The target was the sensor domain of a LacI/GalR-like transcriptional regulator from an unclassified Streptomyces.

Target sequence: MLGSFTDAVVAGRIDAALVHNDHDAIVLLQRLRARGVRVPDDCALVAYDDEVAALADVPLSAVAPPKRAVGVAAVDLIARRLAEPGRARHRVTILPELRVRGSSG

The starting design was a 79-residue minibinder: MEYFPGIMLGKREGDRFAFASLDEEIDEKTGKPVYAIHPVIVLDLKKKEVERMVEIDEKFLTLEEAMKRRDELIEKYLQ

A model of the two together, with the target as the first chain:
Amino acid sequence: MLGSFTDAVVAGRIDAALVHNDHDAIVLLQRLRARGVRVPDDCALVAYDDEVAALADVPLSAVAPPKRAVGVAAVDLIARRLAEPGRARHRVTILPELRVRGSSG
Amino acid sequence: MEYFPGIMLGKREGDRFAFASLDEEIDEKTGKPVYAIHPVIVLDLKKKEVERMVEIDEKFLTLEEAMKRRDELIEKYLQ
Repeated sequence: MLGSFTDAVVAGRIDAALVHNDHDAIVLLQRLRARGVRVPDDCALVAYDDEVAALADVPLSAVAPPKRAVGVAAVDLIARRLAEPGRARHRVTILPELRVRGSSG
Repeated sequence: MEYFPGIMLGKREGDRFAFASLDEEIDEKTGKPVYAIHPVIVLDLKKKEVERMVEIDEKFLTLEEAMKRRDELIEKYLQ
């Protein structure tokens, strides 16, 4: 899995990826760099979650879910439904934070 | 583009990125694999924000179809 992804990056077929876990993103970064891939110059790499992303050799940009803001958005969604009867239904989705570091430029 | 579980592939245009998820699931009725496209995530590096998460709920019988659709969605939301 990670080996075949790395091969595709080396071949120039992939230039940006978002990895579902920041721990796995660090491992992937190490594999890419061992193969001579420059991050972000050859391939930008972004991690989902931000537990350890900043500690990578090239600090990883991270999409970090907001833990406490989830509760606030749920309350806000309820208030919107009460205040806007008859409007087209929509779901208020809490957007995660983006922390930009060197892995994506 | 190709398919790698746990890795969302994407493209960059200037200060923006678009990534799309593609996952293999098992259809409960048939027991056969289906390929699902999940939300597209758009990042704005200049504003340092997740610009949007676009809700997508599309499934395909073949990986080839799903990969083509994923790539179309990446290009669509990158514009």

The site ran from the target's N-terminal helix (F5, A8), along the strand A16 to V19, to a largely nonpolar surface including V46, V63 and L95 to V100. The binder's first strand paired with the target strand through backbone hydrogen bonds. All structures and binding effects described here were predicted by computation, not measured. Each variant was compared with the baseline, the best design up to that point, and every swap was made in the binder.

The swap M53Q left predicted affinity about the same. The binder's methionine, in its sixth strand, had rested against target L95 and P96, whereas the more polar glutamine only grazed them. A close nonpolar fit here appeared to be dispensable, and the baseline kept methionine.

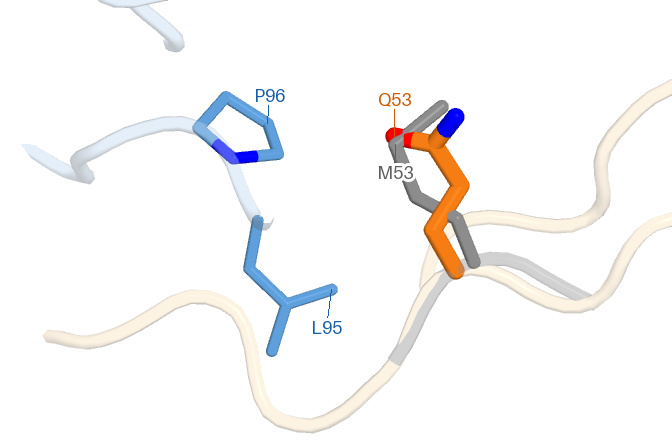
M53Q is shown with target L95 and P96, with the old side chain in gray, the new one in orange and target residues in blue. The close-ups each come from a single predicted structure, whose polar contacts are dashed; only those that persist from model to model count as bonds in the text.

With E49Q, in the same strand, computed binding hardly moved. Glutamate and glutamine both just brushed target L98, so removing the negative charge altered no substantial contact. The swap was not kept.

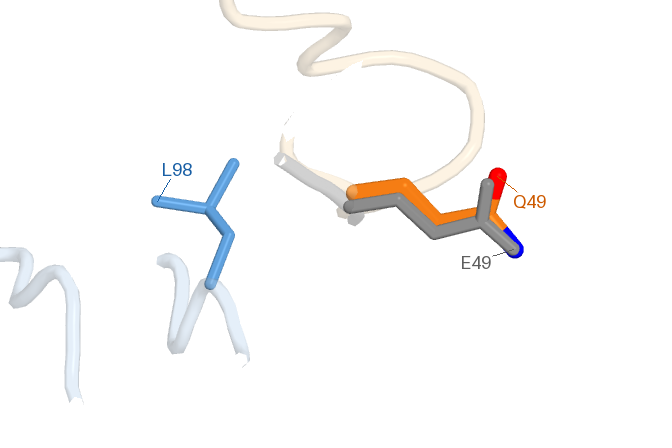
E49Q is shown with target L98.

S21A made no appreciable difference to predicted affinity. Neither serine nor alanine in this binder loop made lasting contact with the target. A salt bridge appeared elsewhere, between binder E55 and target R91, but brought no evident benefit, and serine stayed.

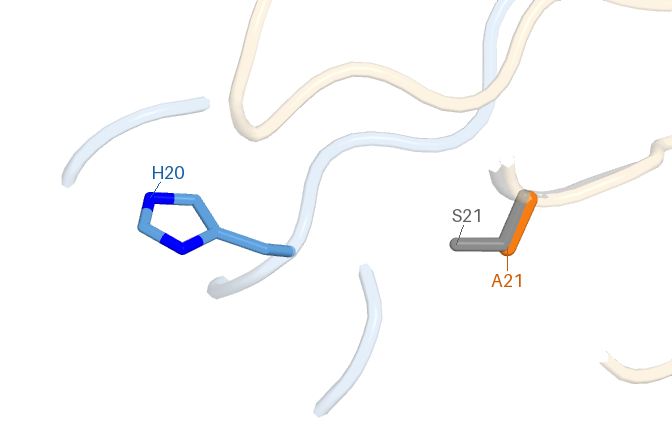
S21A is shown with target H20.

L43G was predicted to impair binding and was discarded. From the binder's fifth strand, leucine had lain against target V46, V63 and L98, and glycine had no side chain to reach them. Binder F17 gained contact with target L98, and binder V50 with target V63. However, F17 left target A16 and A44, and the backbone hydrogen bond from binder G10 to target A16 disappeared. Removing the leucine probably both uncovered a nonpolar patch and unsettled the neighboring interface.

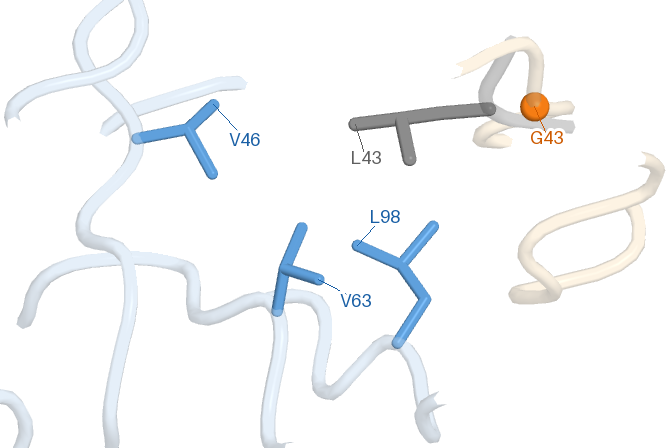
L43G is shown with target V46, V63 and L98.

Predicted affinity held steady with K48A. The lysine, in the binder's sixth strand, had leaned on target V100, while the short alanine only skimmed L98 and V100. The lysine's contact seemed to contribute little, and the baseline was unchanged.

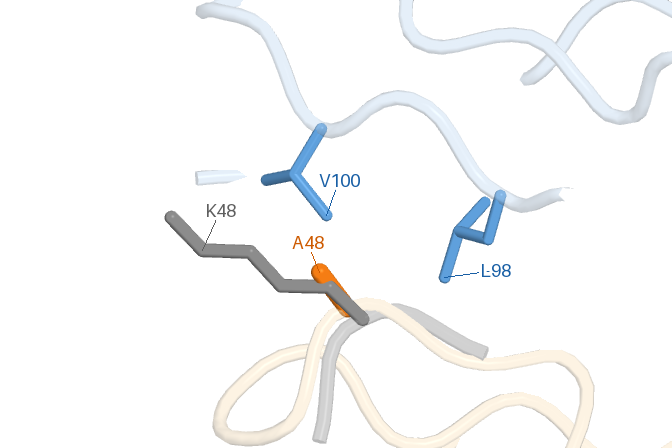
K48A is shown with target L98 and V100.

The variant S21Y also left computed binding roughly level. Even a large aromatic ring found no stable partner on the target from this loop position. Elsewhere, binder R12 moved its hydrogen bond from the backbone of target S104 to that of P40. Serine was again retained.

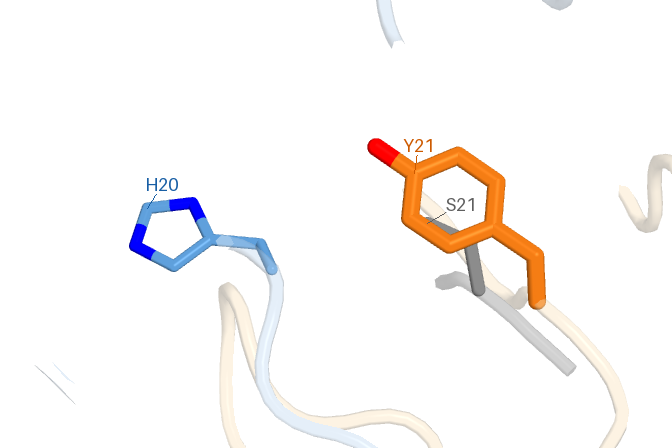
S21Y is shown with target H20.

Together, M8I and L22I had little effect on predicted affinity, and neither was adopted. Isoleucine at binder position 8 preserved both the backbone hydrogen bond and the nonpolar contact that methionine had made with target L18, consistent with the ease with which isoleucine fits into strands. Binder loop position 22 did not engage the target with either side chain.

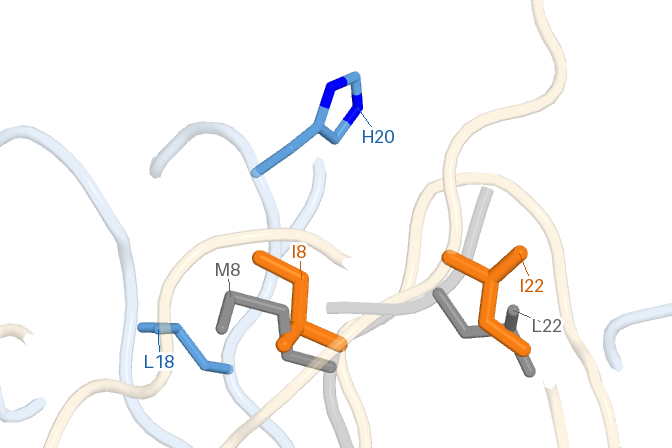
M8I and L22I are shown with target L18 and H20.

Predicted affinity rose with M1G, and this variant became the baseline. The binder's N-terminal methionine had only glanced off target R13, and glycine made no persistent contact at all. Shedding a bulky, poorly engaged side chain may have helped, but the contacts did not explain the gain.

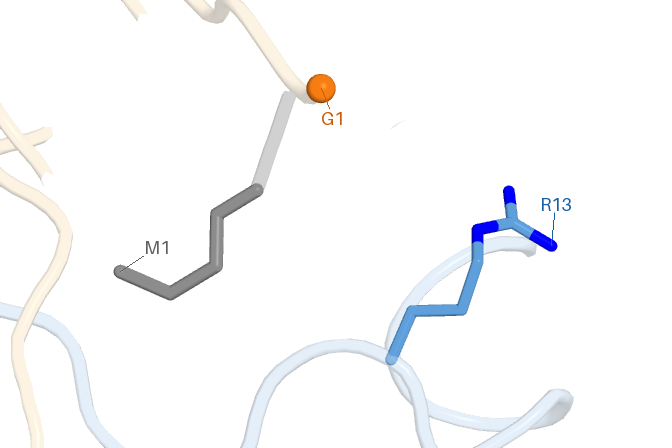
M1G is shown with target R13.

K48R produced no clear change in computed binding. Arginine kept the lysine's contact with target V100 and added a hydrogen bond to that residue's backbone. The extra bond was not enough to distinguish the variant, so lysine remained in the baseline.

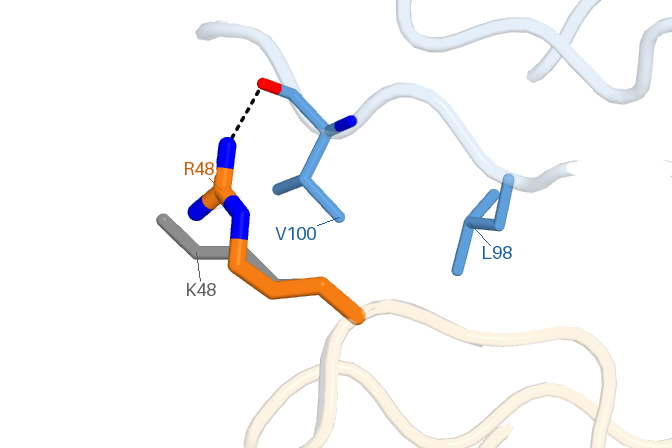
K48R is shown with target L98 and V100.

With G10L, predicted affinity fell sharply, and the swap was rejected. The glycine, in the binder's first strand, had formed a backbone hydrogen bond with target A16. Leucine kept that bond and also pressed against target A16, A17, L18 and V46. Meanwhile, binder F19 lost its contacts with target A16 and A17, and binder F17 parted from target S104. The likely explanation was crowding: glycine had left room for the aromatic rings of the second strand, and leucine competed for that space.

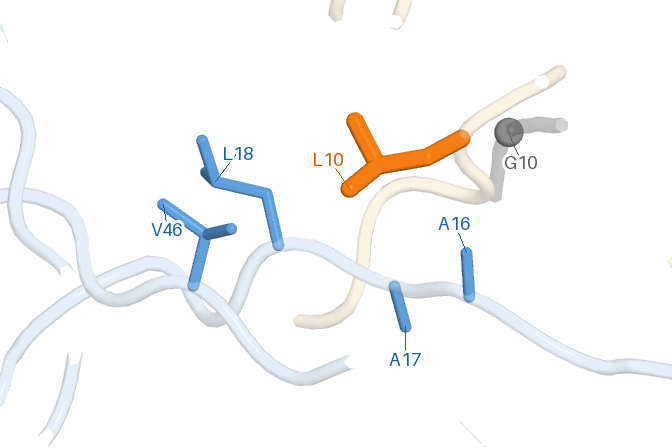
G10L is shown with target A16, A17, L18 and V46.

R52K left predicted affinity essentially unchanged and was not carried forward. Both side chains were long and positively charged, and from the binder's sixth strand each made only marginal contact with target L95.

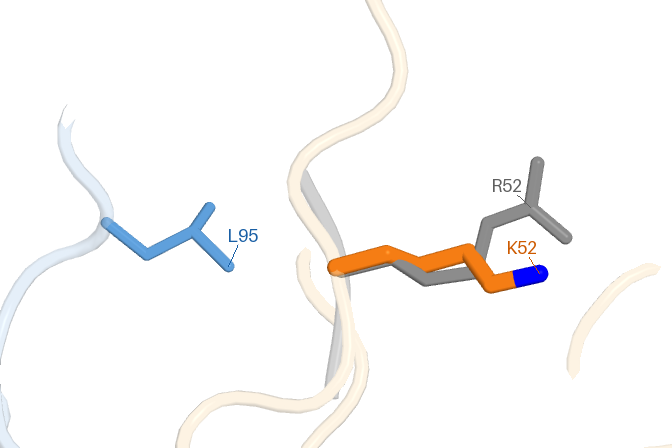
R52K is shown with target L95.

Computed binding went down when P5E and G6L were combined in the binder's N-terminal loop. Proline had sat against target M1, which glutamate no longer reached. Leucine retained the glycine's backbone hydrogen bond with target H20 and added side-chain contact there. Nearby, binder E2 lost its salt bridge to target R13, and binder F4 came away from target S4 and F5. Proline and glycine have unusual backbone preferences, so replacing them may have reshaped the loop. Neither swap could be blamed individually, and both were dropped.

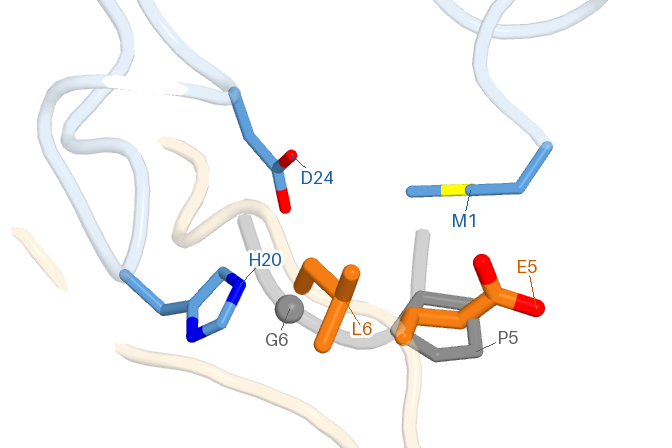
P5E and G6L are shown with target M1, H20 and D24.

L45M was predicted to improve binding and joined M1G in the baseline. From this binder loop, leucine had contacted target S104, while the longer, more flexible methionine also reached L98 and V100. Binder R12 now lay against target D15, forming a salt bridge and a backbone hydrogen bond. Binder F4, F17 and L43 lost their contacts with target I14, A16 and V46, respectively. Wider nonpolar coverage and the new charge pair plausibly outweighed these losses.

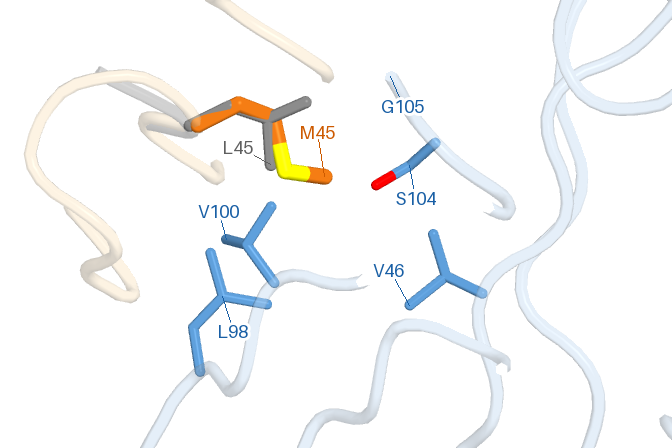
L45M is shown with target V46, L98, V100, S104 and G105.

Reversing a charge with E49K left predicted affinity much as before, and glutamate stayed. Lysine touched target L98 as lightly as glutamate had. Taken with E49Q, this suggested that charge mattered little at this peripheral position.

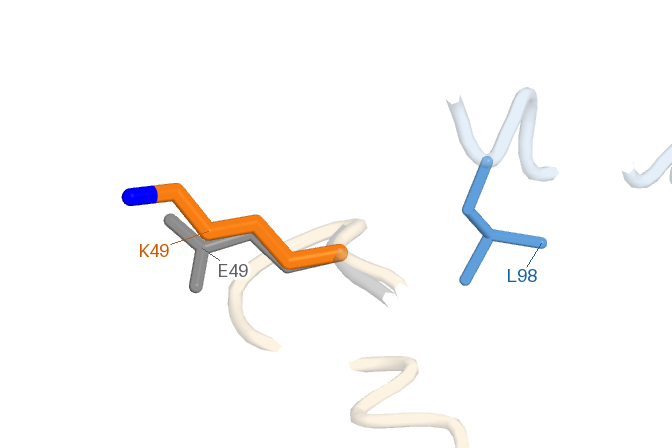
E49K is shown with target L98.

Predicted affinity increased with the pair P39I and K48R, and both entered the baseline. Neither proline nor isoleucine at binder position 39 held a contact with the target, although isoleucine generally suits a strand better and may have steadied the binder's fifth strand. Arginine again added a hydrogen bond to the backbone of target V100. K48R alone had made no clear difference, but that was before L45M, and P39I was never tested alone, so the gain could not be assigned to either.

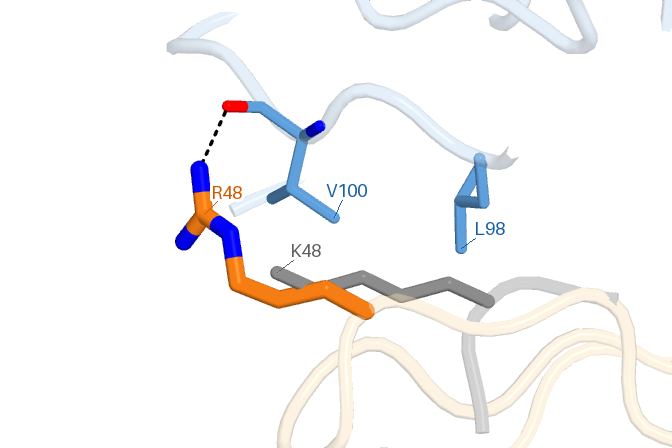
K48R is shown with target L98 and V100.

E55D did not noticeably shift computed binding and was set aside. The swap shortened an acidic side chain in the binder's sixth strand, and neither length gave a sustained interaction with the target.

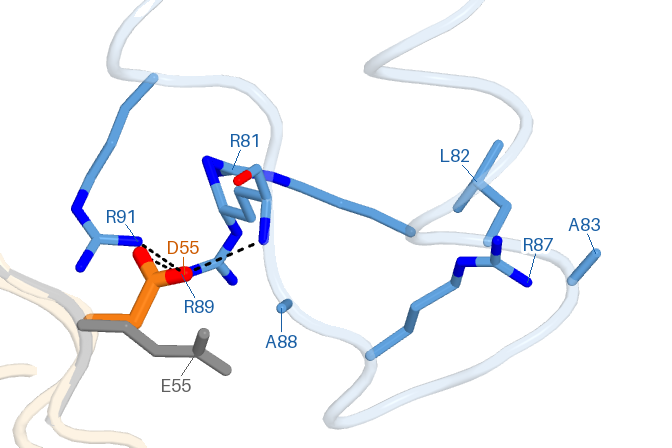
E55D is shown with target R81, L82, A83, R87, A88, R89 and R91.

For the variant carrying L43Y and R48K, predicted affinity was lower, so the baseline stood. Tyrosine contacted target V63 and L98, as leucine had. Lysine stayed against target V100 but lacked arginine's hydrogen bond to its backbone. A larger, partly polar ring may have fitted the nonpolar patch less well, or the missing bond may have mattered in this baseline. The variant did not separate these possibilities.

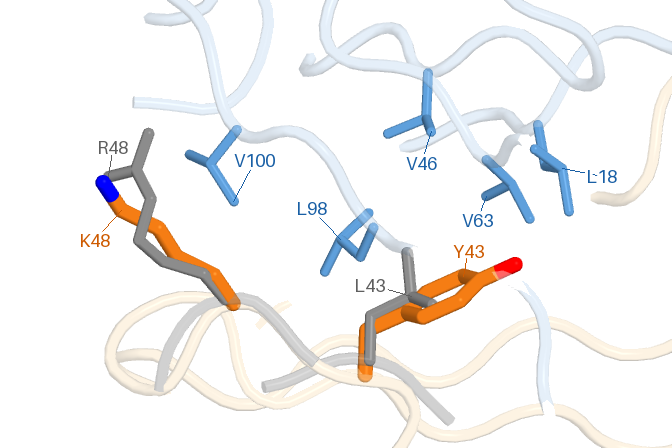
L43Y and R48K are shown with target L18, V46, V63, L98 and V100.

With E55Q, predicted affinity stayed about level, and glutamate was kept. Binder position 55 remained disengaged from the target, so neutralizing it broke no established charge pair.

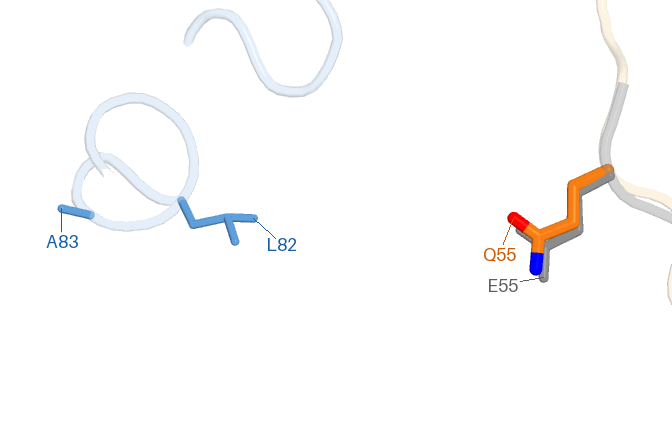
E55Q is shown with target L82 and A83.

Removing that side chain altogether with E55G likewise had little effect on computed binding, and the swap was not adopted. Glycine made no regular target contact either, supporting the view that this position lay outside the working interface.

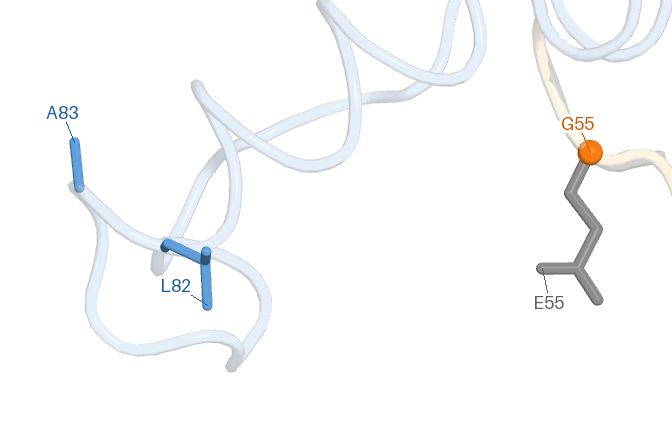
E55G is shown with target L82 and A83.

The best design overall carried M1G, P39I, L45M and K48R. Its predicted affinity was far higher than that of the starting design, and its interface was modelled with confidence.

Final sequence: GEYFPGIMLGKREGDRFAFASLDEEIDEKTGKPVYAIHIVIVLDMKKREVERMVEIDEKFLTLEEAMKRRDELIEKYLQ

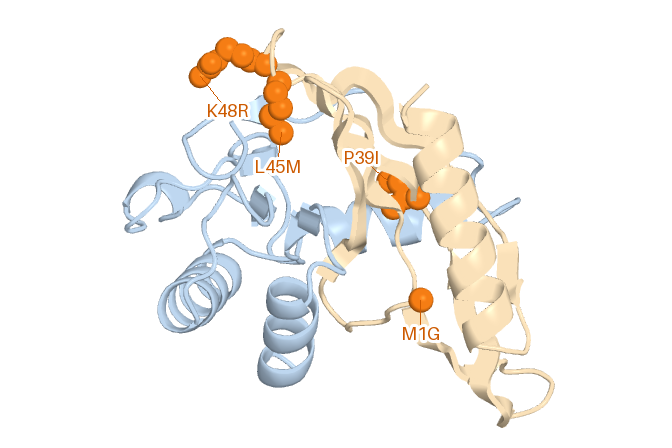
The whole final complex is shown with the target in pale blue, the binder in pale orange and the side chains that differ from the start as orange spheres.

The predictions favored a binder that paired with the target's strand and covered the nonpolar surface beside it. Binder G6, M8 and G10 supplied backbone hydrogen bonds to target H20, L18 and A16. Position 10 did far better with glycine than with leucine, apparently leaving room for binder F17 and F19, while position 8 accepted either methionine or isoleucine. Binder F4, P5, I7 and L9 covered the target's N-terminal region, and binder E2 and R12 formed salt bridges with target R13 and D15, although these residues were not tested singly.

Across the rest of the site, the predictions favored leucine at binder position 43 against target V63 and L98, and a flexible methionine at 45 against target V100 and S104. Arginine at 48, bonded to the backbone of target V100, was favored in combination with isoleucine at 39. Glycine was preferred to methionine at binder position 1, whereas positions 21, 22, 49, 52, 53 and 55 tolerated the swaps tried. The changes to avoid, by these predictions, were adding bulk at position 10 above all, stripping the side chain from 43, and introducing the pairs P5E with G6L or L43Y with R48K.